# Side-chain swaps in a minibinder against Listeria ATP synthase subunit delta

The target is the delta subunit of F0F1 ATP synthase from Listeria, possibly a single domain of it.

Target sequence: MFLLVDRGREDYLVTIINQYLKKVKDARGIADAEVYSVVPLSEAEEAELSKAFAAKMSKNELNIHNHIDPSLLGGVRVVIGNRIYDGSLKSKLRDLERQIKL

Starting binder sequence: SYLARLKVPSETEIKRILLPAVRALLDNPDPEDGEREMRRIVRREVLRNAPAYVRNDPREVQRNIDSFAELARGAYRLALQ

Co-folded model of the target and the binder:
């Protein structure tokens, strides 16, 4: 706990802090969601998306982290933990391509 | 709702866009004419069906056109087998 200054110790402390924050979030029913969209989501859109997916995941709240990805062509792709909910146009076109075995 | 602009076309709606595009490729003996007509159809349908954030940005329109056109070409190649 009072170990000598060691550059590797900074990484260890960050790991401990992150583990603690995860425990606090888990206790409060809060999860993080990475949301990919073609354009930035408005605050209202983020709030509505958080509400819809929080209910789906049996959580009280989702913290939305929005990322811009124009290759989606439209819609959104939502990643929560190890689950992917892809509602993008790109995904639908890829699914159709597979169905017709292009 | 605030999420309405994030909806994407259904599989059925996408197929309605593709059918005339593939038909344009099949109906034109000159491949360059077929490609031009297919892309004209795709552009029209993209502009007709896209949400405002796509329709109002030429770069996003072009990305959509290119993706639908590639799918139409793939379906056309399969139809020639």
């Amino acid at each position: 706990m009072f170990l000598l200054v060691d550059r590797g110790r900074e990484d260890y402390l960050v790991t401990i802090i992150n583990q603690y924050l995860k425990k606090v979030k888990d206790a409060r029913g809060i999860a993080d969601a990475e949301v990919y969209s073609v354009v930035p989501l408005s605050e209202a859109e983020e709030a509505e998306l958080s509400k819809a997916f929080a209910a789906k995941m049996s959580k009280n709240e989702l913290n939305i982290h929005n990322h811009i990805d124009p290759s989606l062509l439209g819609g959104v792709r939502v990643v929560i933990g190890n689950r992917i909910y892809d509602g993008s146009l790109k995904s639908k076109l890829r699914d159709l391509e597979r169905q017709i075995k292009l | 709702s605030y999420l309405a602009r994030l909806k994407v076309p259904s599989e059925t709606e996408i197929k309605r866009i593709l059918l005339p595009a593939v038909r344009a490729l099949l109906d034109n003996p000159d491949p360059e004419d077929g490609e031009r007509e297919m892309r004209r159809i795709v552009r029209r349908e993209v502009l007709r069906n896209a949400p405002a954030y796509v329709r109002n940005d030429p770069r996003e329109v072009q990305r959509n056109i290119d993706s639908f056109a590639e799918l139409a070409r793939g379906a056309y190649r399969l139809a020639l087998q």

All structures and binding effects described here are computed predictions, not laboratory measurements.

## Round 1: L26A

Leu26, in the binder's first helix, has no stable contact with the target. Shortening it to alanine leaves predicted binding about the same. Ala26 makes no lasting contact either, so the larger side chain probably adds little to the interface. The starting design remains the current lead.

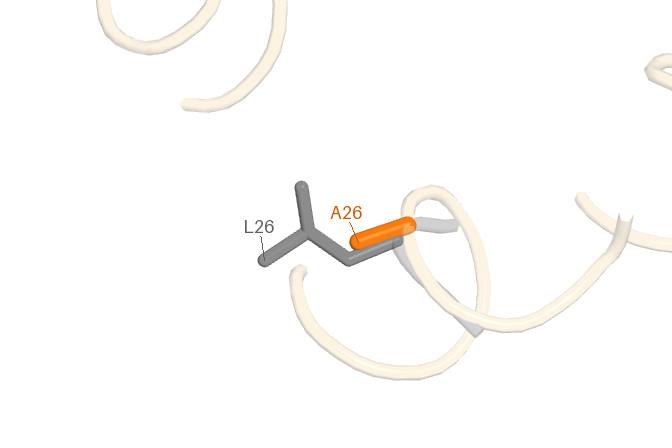
L26A, with no target residue near enough to draw; close-ups show the old side chain in gray, the new one in orange and target residues in blue. Each close-up shows one of several predicted models, with close polar atoms joined by dashes; the text goes by what most predictions agree on, which may be fewer bonds.

## Round 2: S1R

The binder's N-terminal Ser1 hydrogen-bonds to target Glu48. Arginine here is predicted to diminish binding. Although its charge might seem to suit a glutamate, Arg1 finds no steady partner, and binder Tyr2 loses its backbone hydrogen bond to Glu48. The short serine seems to position this end of the chain better.

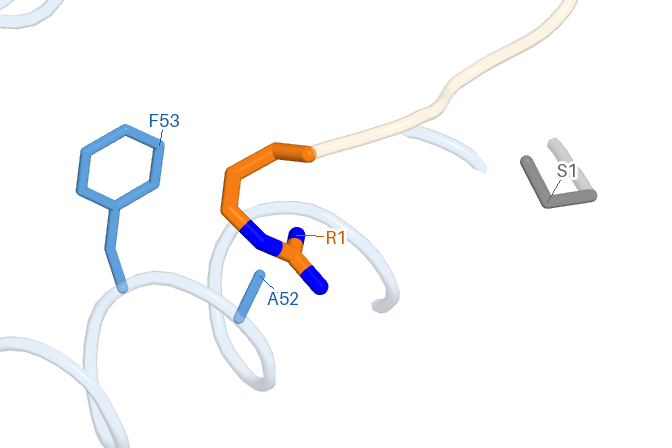
S1R, shown with target Ala52 and Phe53.

## Round 3: F68Y

Phe68, in the binder's fourth helix, rests against target Leu89 and Leu93. The tyrosine variant is predicted to bind worse. The binder docks differently, and Tyr68 has no lasting target contact. A hydroxyl is costly to bury without a hydrogen-bond partner, which may explain why this leucine patch suits the plain ring.

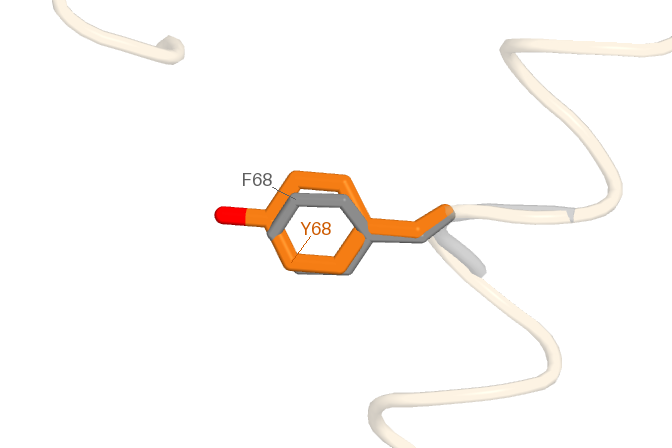
F68Y, with no target residue in drawing range.

## Round 4: P9F

Pro9, in the loop before the binder's first helix, only grazes target Leu89 and Lys92. Swapping in phenylalanine is expected to reduce affinity sharply. The binder adopts another pose, with no stable contact from Phe9. Proline restricts the backbone, so its value may lie in shaping the loop.

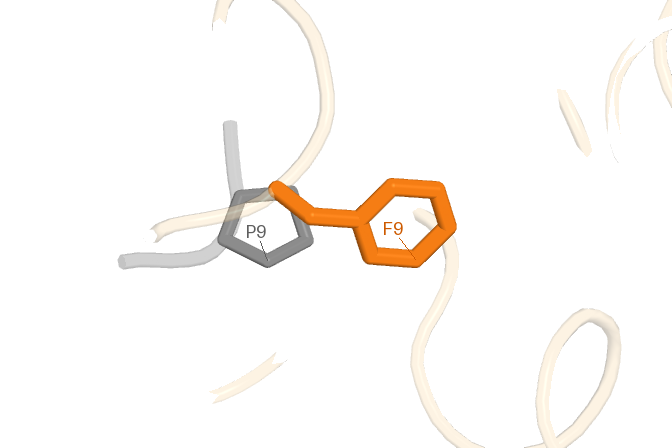
P9F, with no target residue close enough to show.

## Round 5: E60Q

Glu60, in the binder's fourth helix, lies against target Val38. Glutamine is predicted to boost binding, and E60Q becomes the current lead. Gln60 keeps the Val38 contact and adds a hydrogen bond to the backbone of target Pro70. The likely reason is that its amide can donate a hydrogen bond to a backbone carbonyl, which a charged glutamate cannot.

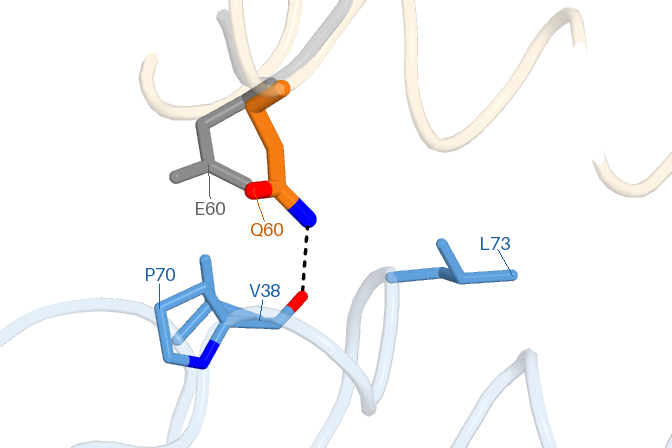
E60Q beside target Val38, Pro70 and Leu73.

## Round 6: L3Y

Leu3, in the binder's N-terminal loop, nestles against target Glu45, Glu48 and Leu49. With tyrosine, the design is predicted to bind worse than the current lead. Tyr3 instead meets target Tyr20 and Val24. Binder Ser1 and Tyr2 lose their hydrogen bonds to Glu48, and binder Arg5 loses its bond to the target's Pro40 backbone. The ring probably fits the leucine's site poorly and displaces the loop.

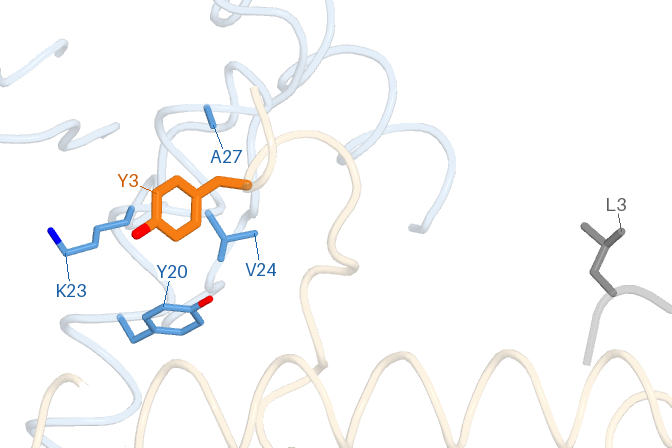
L3Y with target Tyr20, Lys23, Val24 and Ala27.

## Round 7: S67I

Ser67, in the binder's fourth helix, lightly brushes target Leu73 and Leu93. Isoleucine is predicted to diminish binding greatly. The complex can no longer be modelled with confidence, so any explanation is tentative. A hydrophobic side chain looks well matched to these leucines, but there may be no room for it.

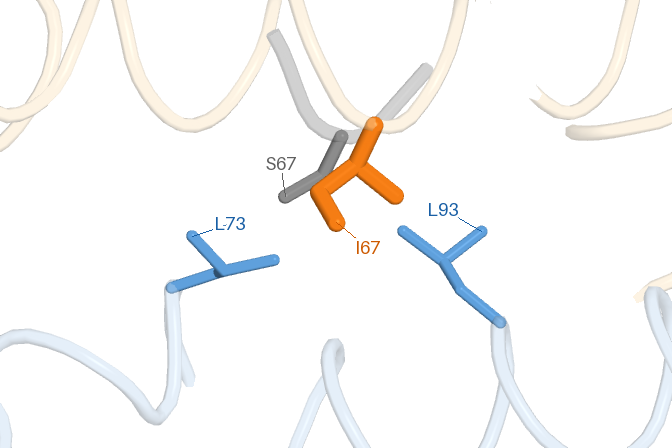
S67I near target Leu73 and Leu93.

## Round 8: Q60L

The current lead's Gln60 touches target Val38 and hydrogen-bonds to the target's Pro70 backbone. A swap to leucine is expected to reduce affinity. Leu60 lies against both residues but cannot make the hydrogen bond, and binder Tyr53 loses touch with target Gly74. Nonpolar contact apparently does not make up for the missing amide.

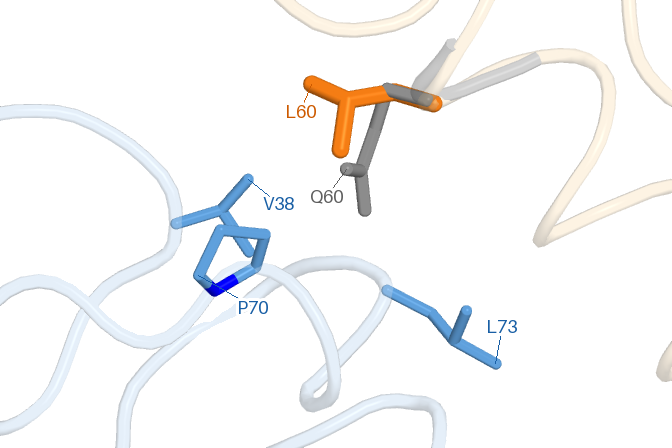
Q60L alongside target Val38, Pro70 and Leu73.

## Round 9: Q60I

Isoleucine now replaces the same binder glutamine, which spans target Val38 and Pro70. This variant is also predicted to bind worse. Ile60 retains only Val38, while binder Leu3 parts from target Glu45 and binder Lys15 from target Leu96. Glutamate, leucine and isoleucine all lack a side-chain donor, which points to the hydrogen bond as glutamine's advantage. Gln60 stays.

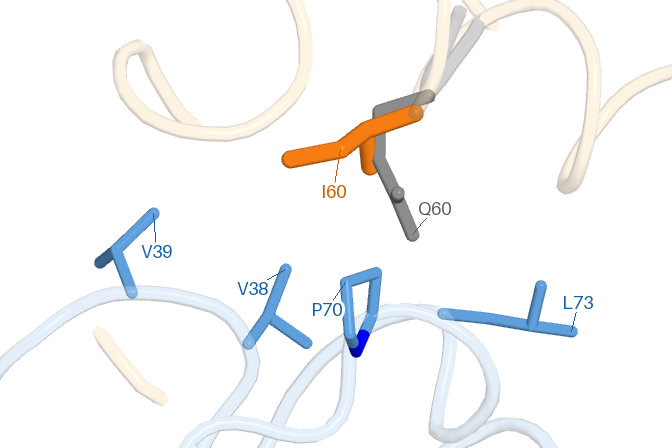
Q60I with target Val38, Val39, Pro70 and Leu73.

## Round 10: Y53F

Tyr53, in the binder's third helix, covers target Val38, Val39 and Gly74 and hydrogen-bonds to the target's Gly75 backbone. Removing its hydroxyl is predicted to diminish binding. Phe53 keeps the valines but loses both glycines. Binder Pro9 gains contact with target Leu89 and Lys92, but other interactions lapse, including binder Asn64's hydrogen bond to target Leu73. The hydroxyl probably anchors the ring against the glycine loop.

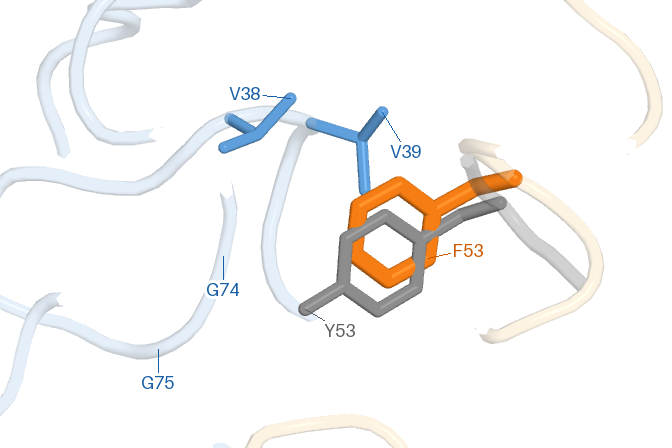
Y53F among target Val38, Val39, Gly74 and Gly75.

## Round 11: Y2F

In the binder's N-terminal loop, Tyr2 leans on target Ala44 and Glu45, and its backbone hydrogen-bonds to target Glu48. Phenylalanine is expected to reduce affinity. Phe2 merely skims Glu48, although binder Pro9 gains contact with target Leu89. Since the lost hydrogen bond came from the backbone, the hydroxyl's role is unclear; it may favor the loop's original placement.

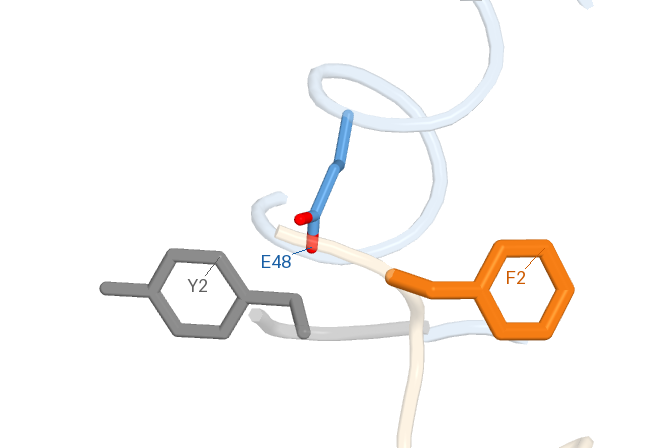
Y2F next to target Glu48.

## Round 12: T12E

Thr12, in the binder's first helix, makes no sustained contact with the target. Glutamate has little effect on predicted affinity, and the current lead is unchanged. Glu12 also stays clear of the target, so its charge presumably has little to act on.

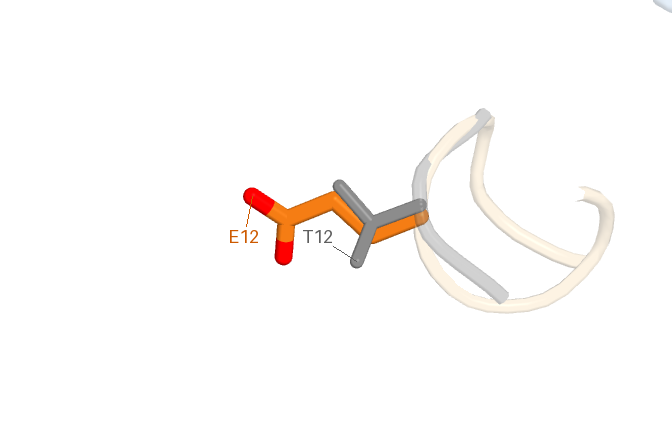
T12E, with no target residue near enough to appear.

## Round 13: R63E

In the current lead, Arg63 of the fourth helix makes only glancing contact with target Pro70 and Leu73. Reversing its charge is predicted to diminish binding. Glu63 brushes the same residues and target Ser71, so the contacts do not explain the loss.

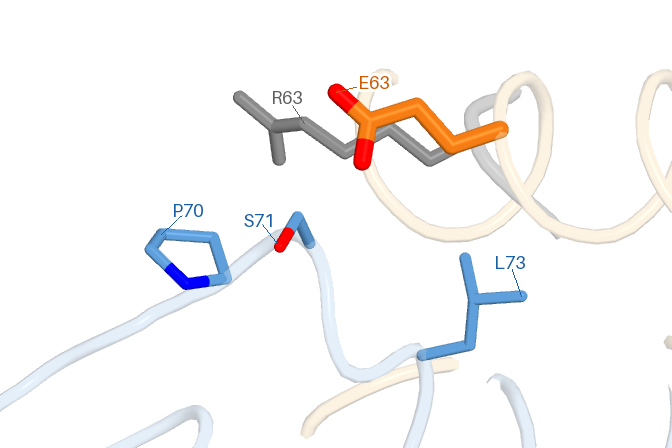
R63E beside target Pro70, Ser71 and Leu73.

## Round 14: N64F

Asn64, in the binder's fourth helix, sits against target Leu73 and hydrogen-bonds to its backbone. The phenylalanine variant is predicted to bind far worse. Phe64 reaches target Leu73 and Leu89 but gives up the hydrogen bond. Binder Pro9 gains contacts, yet binder Val8, Glu11 and Lys15 lose theirs with target Lys92, Gln99 and Leu96, respectively. Binder Glu70 also comes close to the like-charged target Glu97. The ring seems both to remove a polar anchor and to unsettle the surrounding interface.

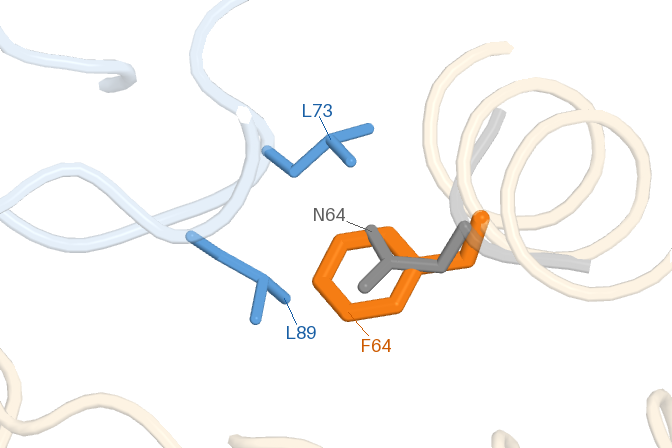
N64F with target Leu73 and Leu89.

## Round 15: L78A

Leu78, near the end of the binder's fourth helix, presses against target Ile100. Trimming it to alanine is expected to enhance affinity, so the current lead now carries E60Q/L78A. Ala78 only grazes Ile100, and the contacts alone do not account for the gain. A smaller side chain may let the helix settle more comfortably.

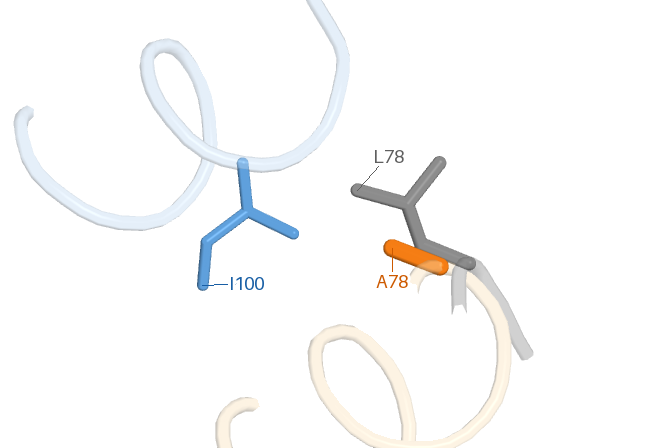
L78A near target Ile100.

## Round 16: Y53R

Arginine replaces binder Tyr53, which contacts target Val38, Val39 and Gly74 and hydrogen-bonds to the Gly75 backbone. The swap is predicted to diminish binding severely. The binder sits differently, and Arg53 has no consistent partner. Together with Y53F, this suggests that the site wants both an aromatic ring and its hydroxyl, and that a flexible, charged donor is no substitute.

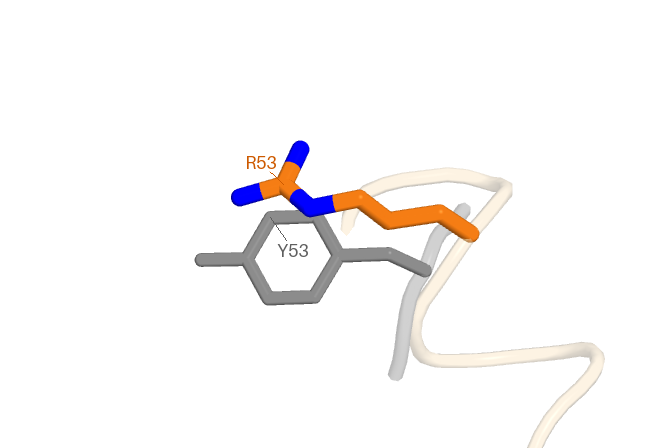
Y53R, with no target residue within drawing distance.

## Round 17: I14T

Ile14, in the binder's first helix, tucks against target Lys92, Leu93 and Leu96. With threonine, the design is predicted to bind much worse. It takes a different pose, in which Thr14 meets target Ile17 and Leu21. Threonine is branched like isoleucine but smaller and polar, and probably cannot hold the original hydrophobic patch.

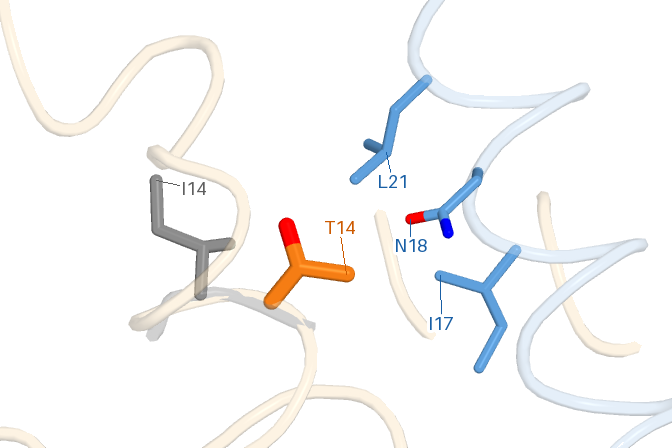
I14T with target Ile17, Asn18 and Leu21.

## Round 18: S67L

Leucine takes the place of binder Ser67, which lies just within reach of target Leu73 and Leu93. A large drop in affinity is expected. The binding pose changes, leaving Leu67 without a stable contact. Isoleucine and leucine branch differently but fare alike, which suggests that bulk is the problem. The serine stays.

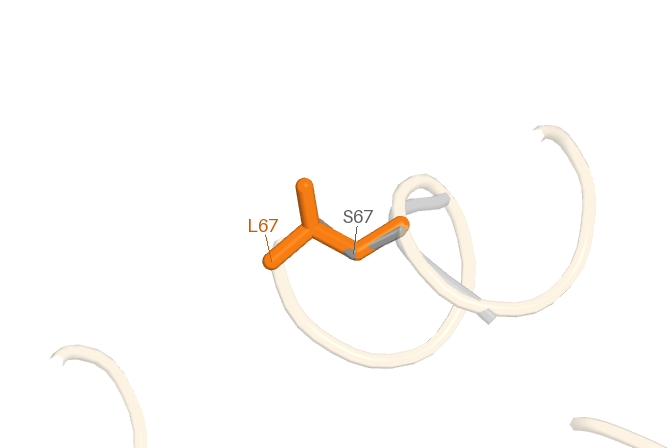
S67L, with no target residue close enough to draw.

## Round 19: N64Q

Glutamine lengthens binder Asn64, the residue that touches target Leu73 and hydrogen-bonds to its backbone. This variant is predicted to bind about as well as the current lead, which keeps Asn64. Gln64 preserves both interactions and also reaches target Leu89. Phe64 reached that leucine too, so the amide's hydrogen bond appears to matter more than the added contact.

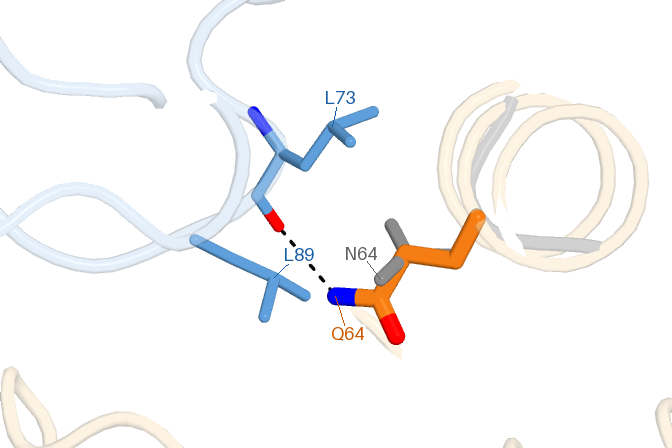
N64Q alongside target Leu73 and Leu89.

## What this target wants from a binder

The best design overall carries E60Q/L78A. It is predicted to bind far better than the starting binder, with a confidently modelled interface.

Final binder sequence: SYLARLKVPSETEIKRILLPAVRALLDNPDPEDGEREMRRIVRREVLRNAPAYVRNDPRQVQRNIDSFAELARGAYRAALQ

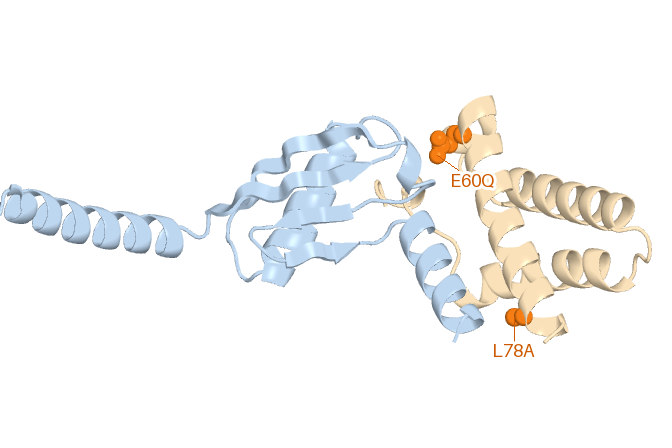
The final complex, with the target in pale blue, the binder in pale orange and the side chains changed from the start as orange spheres.

The predictions favor hydrogen bonds to the backbone of the target's loops. Binder position 53 wants tyrosine for target Gly75 and the nearby valines, position 60 glutamine for target Pro70, and position 64 asparagine or glutamine for target Leu73. Purely nonpolar replacements are predicted to weaken binding at each.

On the target helix bearing Leu89, Leu93 and Leu96, the predictions favor fitted hydrophobic side chains, namely the binder's Ile14 and Phe68, over more polar relatives. Bulk is best avoided at binder position 67, where serine suits, and alanine is preferred to leucine at 78.

Around target Glu45 and Glu48, the models favor keeping the binder's Ser1, Tyr2 and Leu3. They also favor retaining binder Pro9 and Arg63, despite their light contacts. Binder positions 12 and 26, which have no lasting contact with the target, tolerate the swaps tried with little predicted effect.